# Reviewing an antibody Fv against a bacterial sorting-domain protein

## The starting design and how it sits

The target is a secretion system C-terminal sorting domain-containing protein from Emticicia sp. TH156, possibly one domain of it. The binder is an antibody Fv with a heavy chain (HC) and a light chain (LC). Every structure and outcome here is computed by a model; none has been tested at the bench.

Target sequence: MFRKRHINPANPTNDIIKIITPDKIIKKEIFKTDGALLREVTDDSDTIDIADLPTGLYILRVSTPRSIVSYKVIRQ

Starting design: VH: QVQLQQPGSELVRPGASVKLSCKASGYTIASLFIHWVKQRPGQGLEWIGNILPEFSNINYNEKFKRKATLTVDTSSNTAYMELSSLTSEDSAVYFCTVLGDDYWGQGTSVTVSS VL: DVVMTQTPLSLPVSLGDQASISCRSSQSILNSDGISILHWYLQKPGQSPKLLIYKISERMSGVPDRFSGSGSGTDFTLKISRVEAEDLGVYFCSQDYSSLATFGGGTKLEIK

Predicted starting complex, target first:
Amino acid sequence: MFRKRHINPANPTNDIIKIITPDKIIKKEIFKTDGALLREVTDDSDTIDIADLPTGLYILRVSTPRSIVSYKVIRQ
Amino acid sequence: QVQLQQPGSELVRPGASVKLSCKASGYTIASLFIHWVKQRPGQGLEWIGNILPEFSNINYNEKFKRKATLTVDTSSNTAYMELSSLTSEDSAVYFCTVLGDDYWGQGTSVTVSS
Amino acid sequence: DVVMTQTPLSLPVSLGDQASISCRSSQSILNSDGISILHWYLQKPGQSPKLLIYKISERMSGVPDRFSGSGSGTDFTLKISRVEAEDLGVYFCSQDYSSLATFGGGTKLEIK
């Protein structure tokens, strides 16, 4: 079963992304838009910090036992 | 948990085109970078390109930019690669894969023969 | 593009020998976390590649501990401490991360 999540890059926390899902988070991945993997966090926290990445567009991929869902995210 | 299914072989004529399929199960391909890789007999692996369907991100190795076209049909959970203007140099096995994970298709052997 | 140079191209061994395969990248392949995204695959005839080692040294599930990966900077090594018949095939290193994916030329591990 596949579900899309809404991600709200918050001000002043545009660099911390909150992930809203009913499922346990297994892994969070940040890719460049060309598929290069920049960051991988294998824990169940519902946030990921991208403050150290350059301003730009990225792909966040969130893995749960039931689904893998990706989002466009903007740093800044 | 992702499984990628590819047809075993395609026999095509020089100058024609072929459209190779990669059907995924387990997860939607909409959220995956689906990569395509070429392997000629007795040769190494060449990366052709990738596609992230949900956001229409398509990236090509410059060597294949005029040879390959990547598409996805999300309703059938199937990625496609079309190879155009085929020559004997295009005879190879073509894999679809989610790189960095252990999800590879079994490969499609394309034979270009007059 | 990042060029991955693999040596040797052919590695004849006797069963029970140690095998060592080298891979060098033409430039750094470090991600934002300072980790080199370098993988090792084994491909047997007629099969797709199988991922053995993730991120230099992390063995995938089911991979025996006789396989070990190491390296830093641009130089990486896969070692097999005691080669068994099931280990024969072609080994590829890859960088799947810092740019468009590229692969080493392969090393055929074969019986003398």

Residues are numbered sequentially along each chain, not by an antibody scheme.

In the modelled complex, HC covers the target strand around S67 to K72 and the loop at T33 to G35. HC F33 packs against F31 and that loop, HC F55 and L52 cover I59, with F55 reaching on to S70, Y71 and K72, and HC D101 forms a salt bridge with R61. LC takes the neighboring strand: D33 pairs with R39, K55 with E40, and S32 and N31 lie against L38. Each variant below is compared with the reference, the best design so far.

## HC S31D, F33Y and N57F

This variant changes two CDR-H1 residues and one in CDR-H2, and is computed to be strongly unfavorable. In the reference, S31 hydrogen-bonds to the backbone of S70, F33 packs on F31 and the T33 to G35 loop, and N57 hydrogen-bonds to the backbone of T33. The model settles on no reliable placement for the variant, so its contacts cannot explain the loss or divide it among the three. The reference stays.

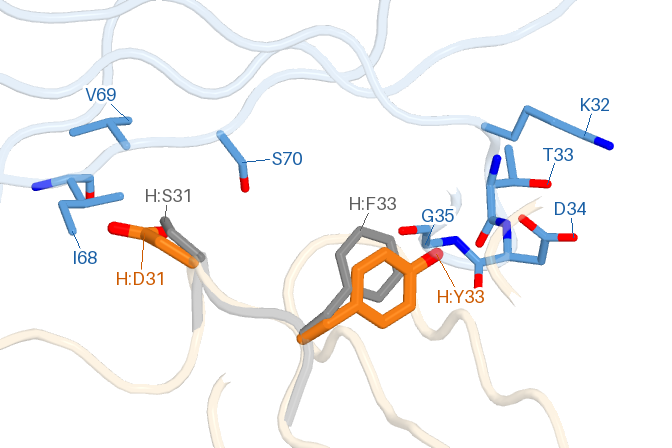
HC S31D and F33Y, laid onto the starting pose near target K32 to G35 and I68 to S70; old side chains are gray, new ones orange and target residues blue. Here and below, any dashes link polar atoms that lie close in one sampled model; the discussion ignores those that don't recur across predictions.

## LC D33F

This single CDR-L1 substitution brings a plain predicted loss. D33 forms a salt bridge with target R39; F33 instead packs on L38, D52 and L53, and the neighboring contacts of LC N31 and S32 with L38 disappear. The likely reason is that a neutral aromatic ring cannot replace a negative charge beside an arginine. The reference stays.

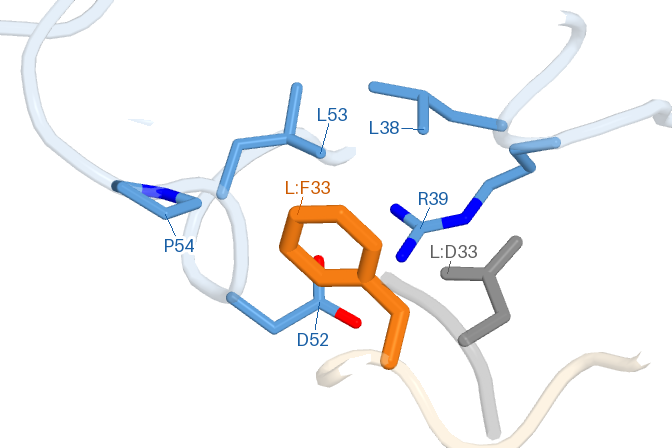
LC D33F with target residues L38, R39, D52, L53 and P54.

## LC D96T

Swapping this CDR-L3 residue is computed to be neutral. D96 has no steady target contact, and T96 only grazes A36 and L37. Elsewhere, HC S31 gains a backbone hydrogen bond to S70 while HC E54 loses its own bond to that residue. A position so lightly engaged probably has little to lose or gain from this change. The reference is kept as it was.

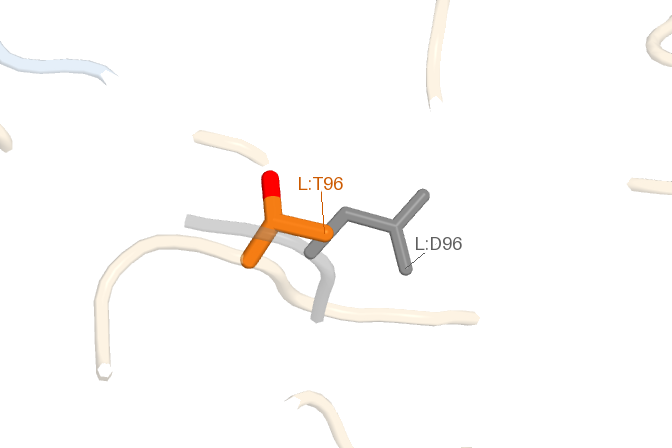
LC D96T, with no target residue close enough to be drawn.

## HC N57I

Tested alone in CDR-H2, this substitution is computed to be favorable. N57 hydrogen-bonds to the backbone of T33; I57 gives that up and packs on T33 and I59. HC N59 now makes a hydrogen bond to the T33 backbone. A greasy side chain probably suits the space beside target I59 better than a polar amide. The reference now carries HC I57.

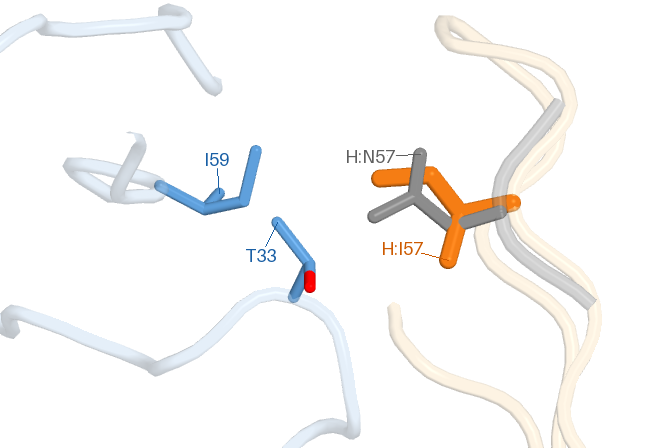
HC N57I with target residues T33 and I59.

## LC S36T and S98G

One change falls in CDR-L1 and the other in CDR-L3, and together they are computed to be strongly unfavorable. S36 has no steady contact with the target, and S98 only brushes A36. The variant has no trustworthy placement, and such light contacts do not explain so large a loss. The two changes cannot be separated, and the reference stays.

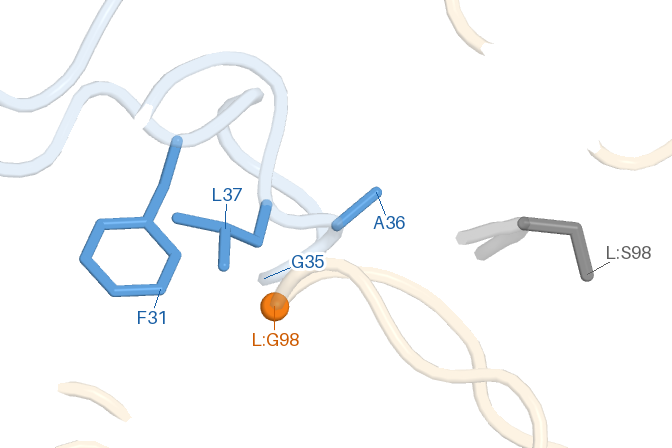
LC S98G, laid onto the earlier design's pose, with target residues F31, G35, A36 and L37.

## HC S31H and LC D96V

This pair, in CDR-H1 and CDR-L3, gives a predicted gain. HC S31 packs on V69 and uses its backbone to hydrogen-bond with S70. H31 keeps both contacts, extends to I68 and S70, and adds a side-chain hydrogen bond to the S70 backbone. LC V96 touches the target only lightly, as D96 did. The pose also shifts, moving the LC D33 salt bridge from R39 to K32. Histidine's larger, still polar side chain may help at position 31, but the pair was not split. Both substitutions join the reference.

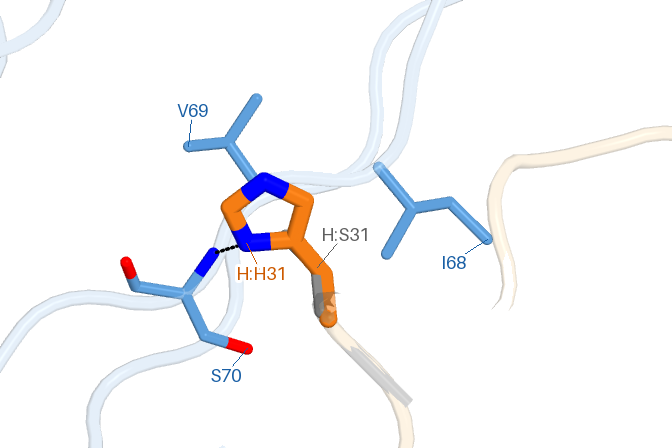
HC S31H with target residues I68, V69 and S70.

## LC N31I and S61G

Here a CDR-L1 residue turns greasy and a CDR-L2 residue loses its side chain; the pair is computed to be strongly unfavorable. I31 packs more firmly on K32 than N31 did. S61, however, hydrogen-bonds to E40 and T42 and packs on T42, and G61 keeps no steady contact. LC D33 also loses its salt bridge with K32. The missing polar side chain at 61 is a plausible cause, though N31I may contribute. The reference is unchanged.

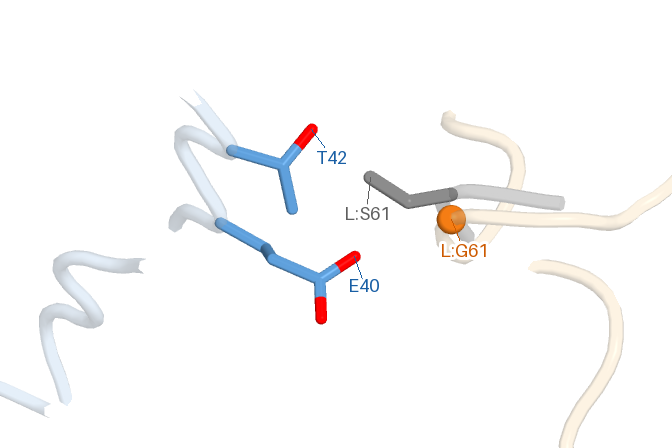
LC S61G with target residues E40 and T42.

## HC D101Y and LC N31A

A CDR-H3 charge is replaced by an aromatic residue, and a CDR-L1 side chain is cut back: a large predicted loss. D101 forms salt bridges with K27 and R61, despite sitting near the like charge of E29. Y101 makes only a hydrogen bond to E29, while A31 drops N31's faint touch on K32. Losing the negative charge between two basic residues is the likelier reason, but the variant does not isolate it. Neither change is adopted.

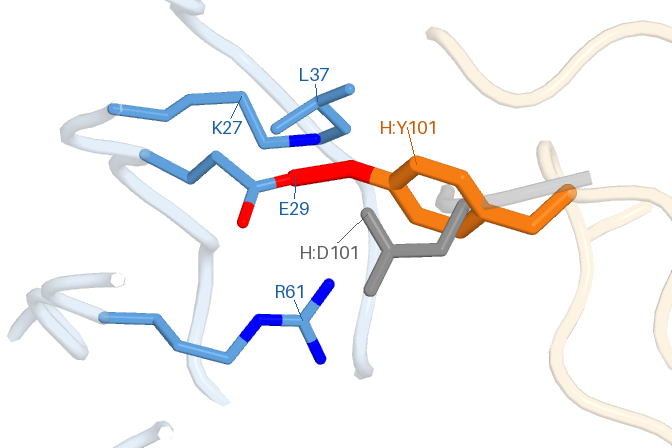
HC D101Y with target residues K27, E29, L37 and R61.

## HC H31N, P53S and I57L

These three substitutions, in CDR-H1 and CDR-H2, are computed to be unfavorable. N31 keeps both hydrogen bonds to S70 but packs only on V69, giving up I68 and S70. Neither P53 nor S53 has a steady contact, and L57 packs on T33 and I59, where I57 reaches I59 alone. The smaller reach of N31 may matter; the contacts at 53 and 57 offer no explanation. The reference holds.

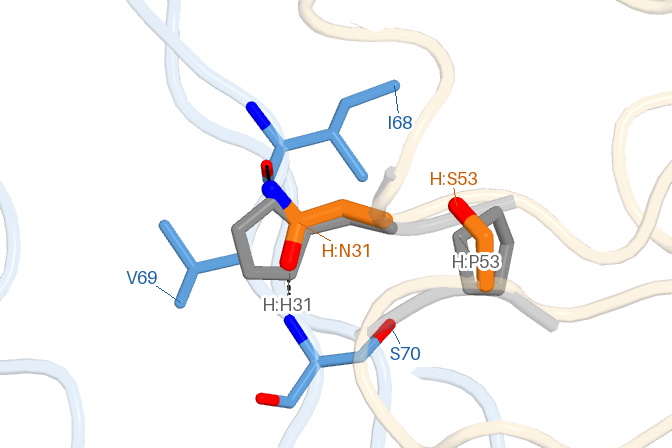
HC H31N and P53S with target residues I68, V69 and S70.

## HC F55T, LC N31G and LC M60L

One CDR-H2 residue and two LC residues change, and the result is computed to be strongly unfavorable. HC F55 packs across I59, S70, Y71 and K72; T55 retains only K72. LC L60 keeps E40 but loses L37, and G31 has no steady contact. The loss of a broad aromatic surface at HC 55 is the most visible change and a reasonable suspect, though all three came together. The reference stays.

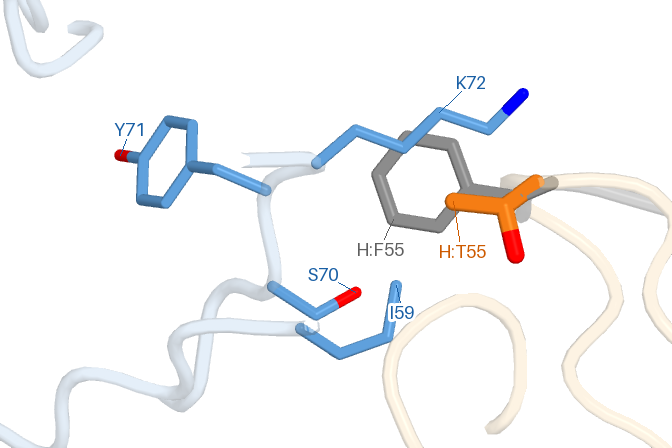
HC F55T with target residues I59, S70, Y71 and K72.

## HC I57F and LC R59K

This variant enlarges a CDR-H2 side chain and exchanges one basic CDR-L2 residue for another, for a plain predicted loss. F57 packs on T33, I59 and K72, more widely than I57, while LC 59 has no steady contact either way. HC N59 loses its hydrogen bond to the T33 backbone, and LC D33 its salt bridge with K32. The ring may simply be too large for its surroundings. The reference remains in place.

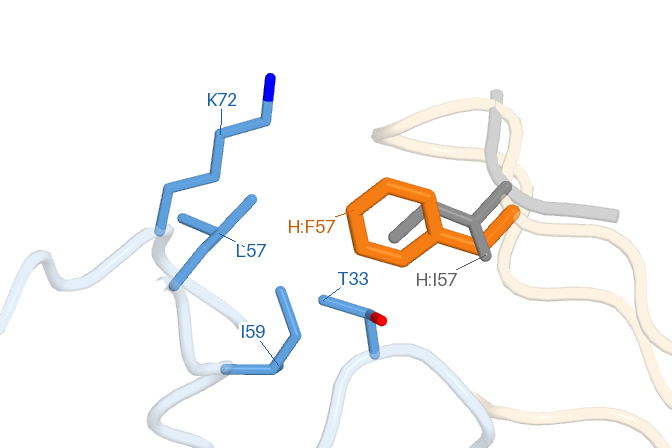
HC I57F with target residues T33, L57, I59 and K72.

## HC G100P, LC V96T and LC S99A

With one CDR-H3 and two CDR-L3 substitutions, this variant is computed to be favorable. HC G100 barely meets E29 and F31, whereas P100 packs on F31. LC T96 and A99 still make only light contacts. LC D33 returns to R39, and LC K55 and Y54 engage E40, although HC D101 loses its salt bridge with K27. Added nonpolar surface against F31 may help, but credit cannot be assigned within the trio. All three enter the reference.

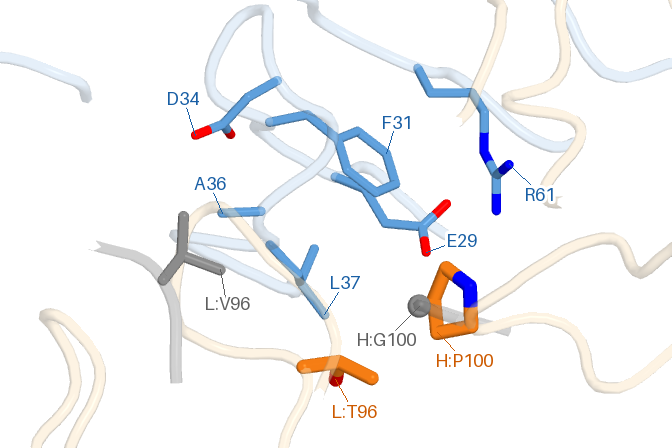
HC G100P and LC V96T with target residues E29, F31, D34, A36, L37 and R61.

## HC F33Y, HC L52M and LC S98F

Changes in CDR-H1, CDR-H2 and CDR-L3 combine here in a large predicted loss. Y33 keeps its packing and adds hydrogen bonds to the backbones of K32 and T33. M52, by contrast, only grazes I59, where L52 packs, and F98 touches A36 no more than S98 did. HC P100 also loses F31. Weaker nonpolar packing may outweigh the new hydrogen bonds, but no single change can be blamed. The reference stays.

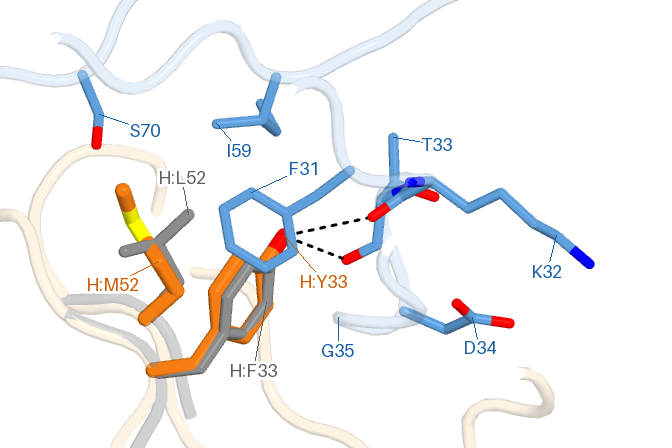
HC F33Y and L52M with target residues F31 to G35, I59 and S70.

## HC L52Y, HC P100K and LC N31M

This combination is computed to be strongly unfavorable, even though each new side chain makes contacts. HC Y52 packs on I59 and S70 and hydrogen-bonds to S70; LC M31 packs on L38. HC K100 forms salt bridges with E29 and E40 but sits near the like charges of K27 and R61, and no longer packs on F31. That repulsion is a possible cause, not an isolated one. None of the three is kept.

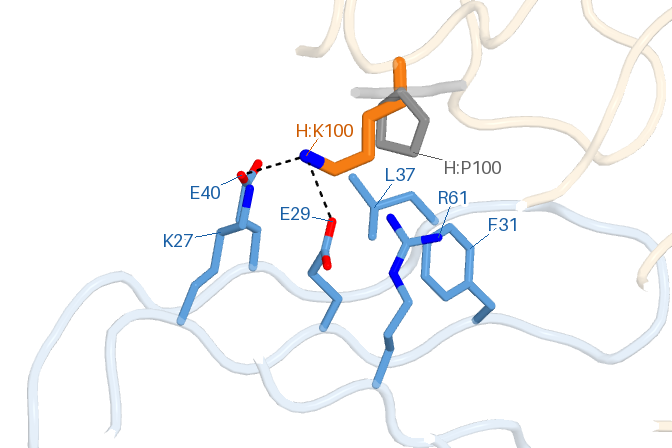
HC P100K with target residues K27, E29, F31, L37, E40 and R61.

## HC L52R, HC N59H and LC S32F

Two CDR-H2 residues and one in CDR-L1 change, with a large predicted loss. In the reference, L52 packs on I59, N59 hydrogen-bonds to the T33 backbone, and LC S32 hydrogen-bonds to R39 and the L38 backbone. The model cannot place this variant dependably. A charged R52 would be a poor match for I59, but the other two may matter as much. The reference is retained.

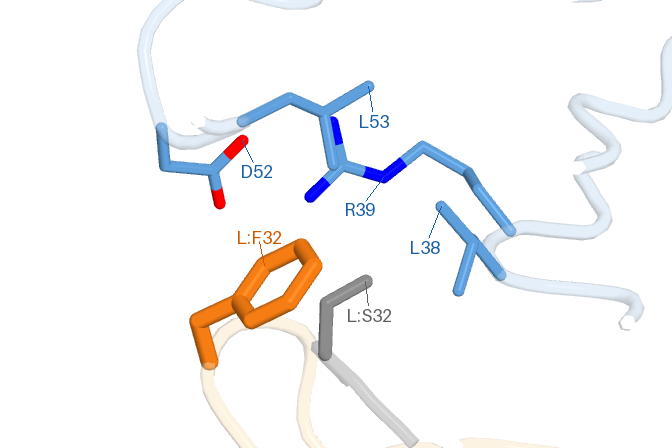
LC S32F with target residues L38, R39, D52 and L53.

## HC F33L and LC S32W

An HC aromatic becomes aliphatic while a small LC polar residue becomes a large aromatic; the pair is computed to be strongly unfavorable. F33 packs on F31, T33 and G35, and S32 bonds to L38 and R39. With no dependable pose, it is unclear which of these contacts fails. The reference does not change.

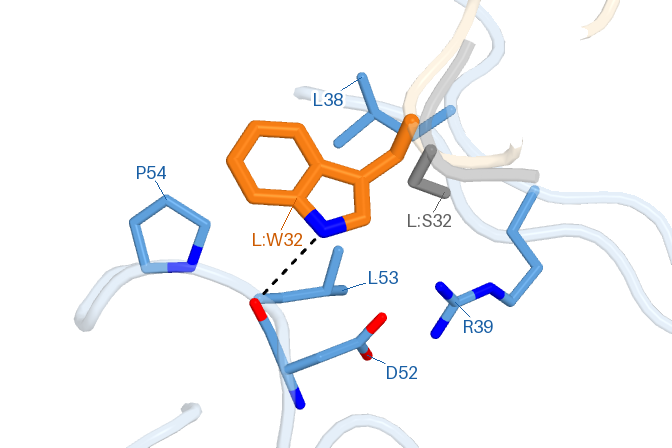
LC S32W with target residues L38, R39, D52, L53 and P54.

## The best design

The best design overall is the variant that introduced HC G100P, LC V96T and LC S99A. Relative to the start, it carries HC S31H, N57I and G100P, and LC D96T and S99A. It is predicted to be far better than the start, with a confidently modelled interface.

Best design: VH: QVQLQQPGSELVRPGASVKLSCKASGYTIAHLFIHWVKQRPGQGLEWIGNILPEFSIINYNEKFKRKATLTVDTSSNTAYMELSSLTSEDSAVYFCTVLPDDYWGQGTSVTVSS VL: DVVMTQTPLSLPVSLGDQASISCRSSQSILNSDGISILHWYLQKPGQSPKLLIYKISERMSGVPDRFSGSGSGTDFTLKISRVEAEDLGVYFCSQTYSALATFGGGTKLEIK

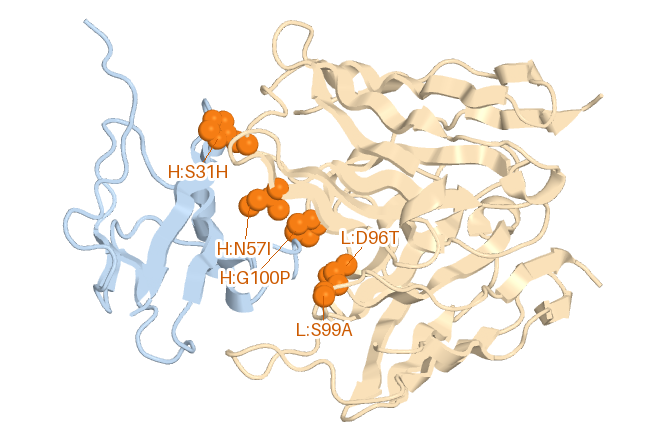
The whole final complex, with the target pale blue, the binder pale orange and the side chains that differ from the start as orange spheres.

## What this target wants from a binder

The predictions favor a nonpolar HC surface over target F31 and I59. Isoleucine at HC 57 has the firmest support, because it was tested alone; leucine and phenylalanine there appear only in losing combinations. F33, L52 and F55 are best kept: every replacement tried at them belongs to a losing variant, though always alongside other changes. Proline at HC 100 looks useful against F31, and lysine there looks risky, with the same caution.

Near S70, HC 31 seems to want a polar side chain with some reach. Histidine arrived in a winning pair, while aspartate and asparagine came in losing groups.

Charge should complement the target's. LC D33 answers R39, and its replacement by phenylalanine is a predicted loss on its own. HC D101 facing R61 and LC K55 facing E40 follow the same logic, though K55 was never varied and D101 only in a pair. The small polar LC residues S32 and S61 also merit keeping, since bulky aromatics at 32 and glycine at 61 occur only in strongly unfavorable variants.

LC 96 is more forgiving: threonine alone is neutral, and both valine and threonine appear in favorable combinations. New contacts alone are a poor guide, as several losing variants gained them. The sounder course is to protect the nonpolar HC core and the matched charges, and to test substitutions singly wherever credit is still shared.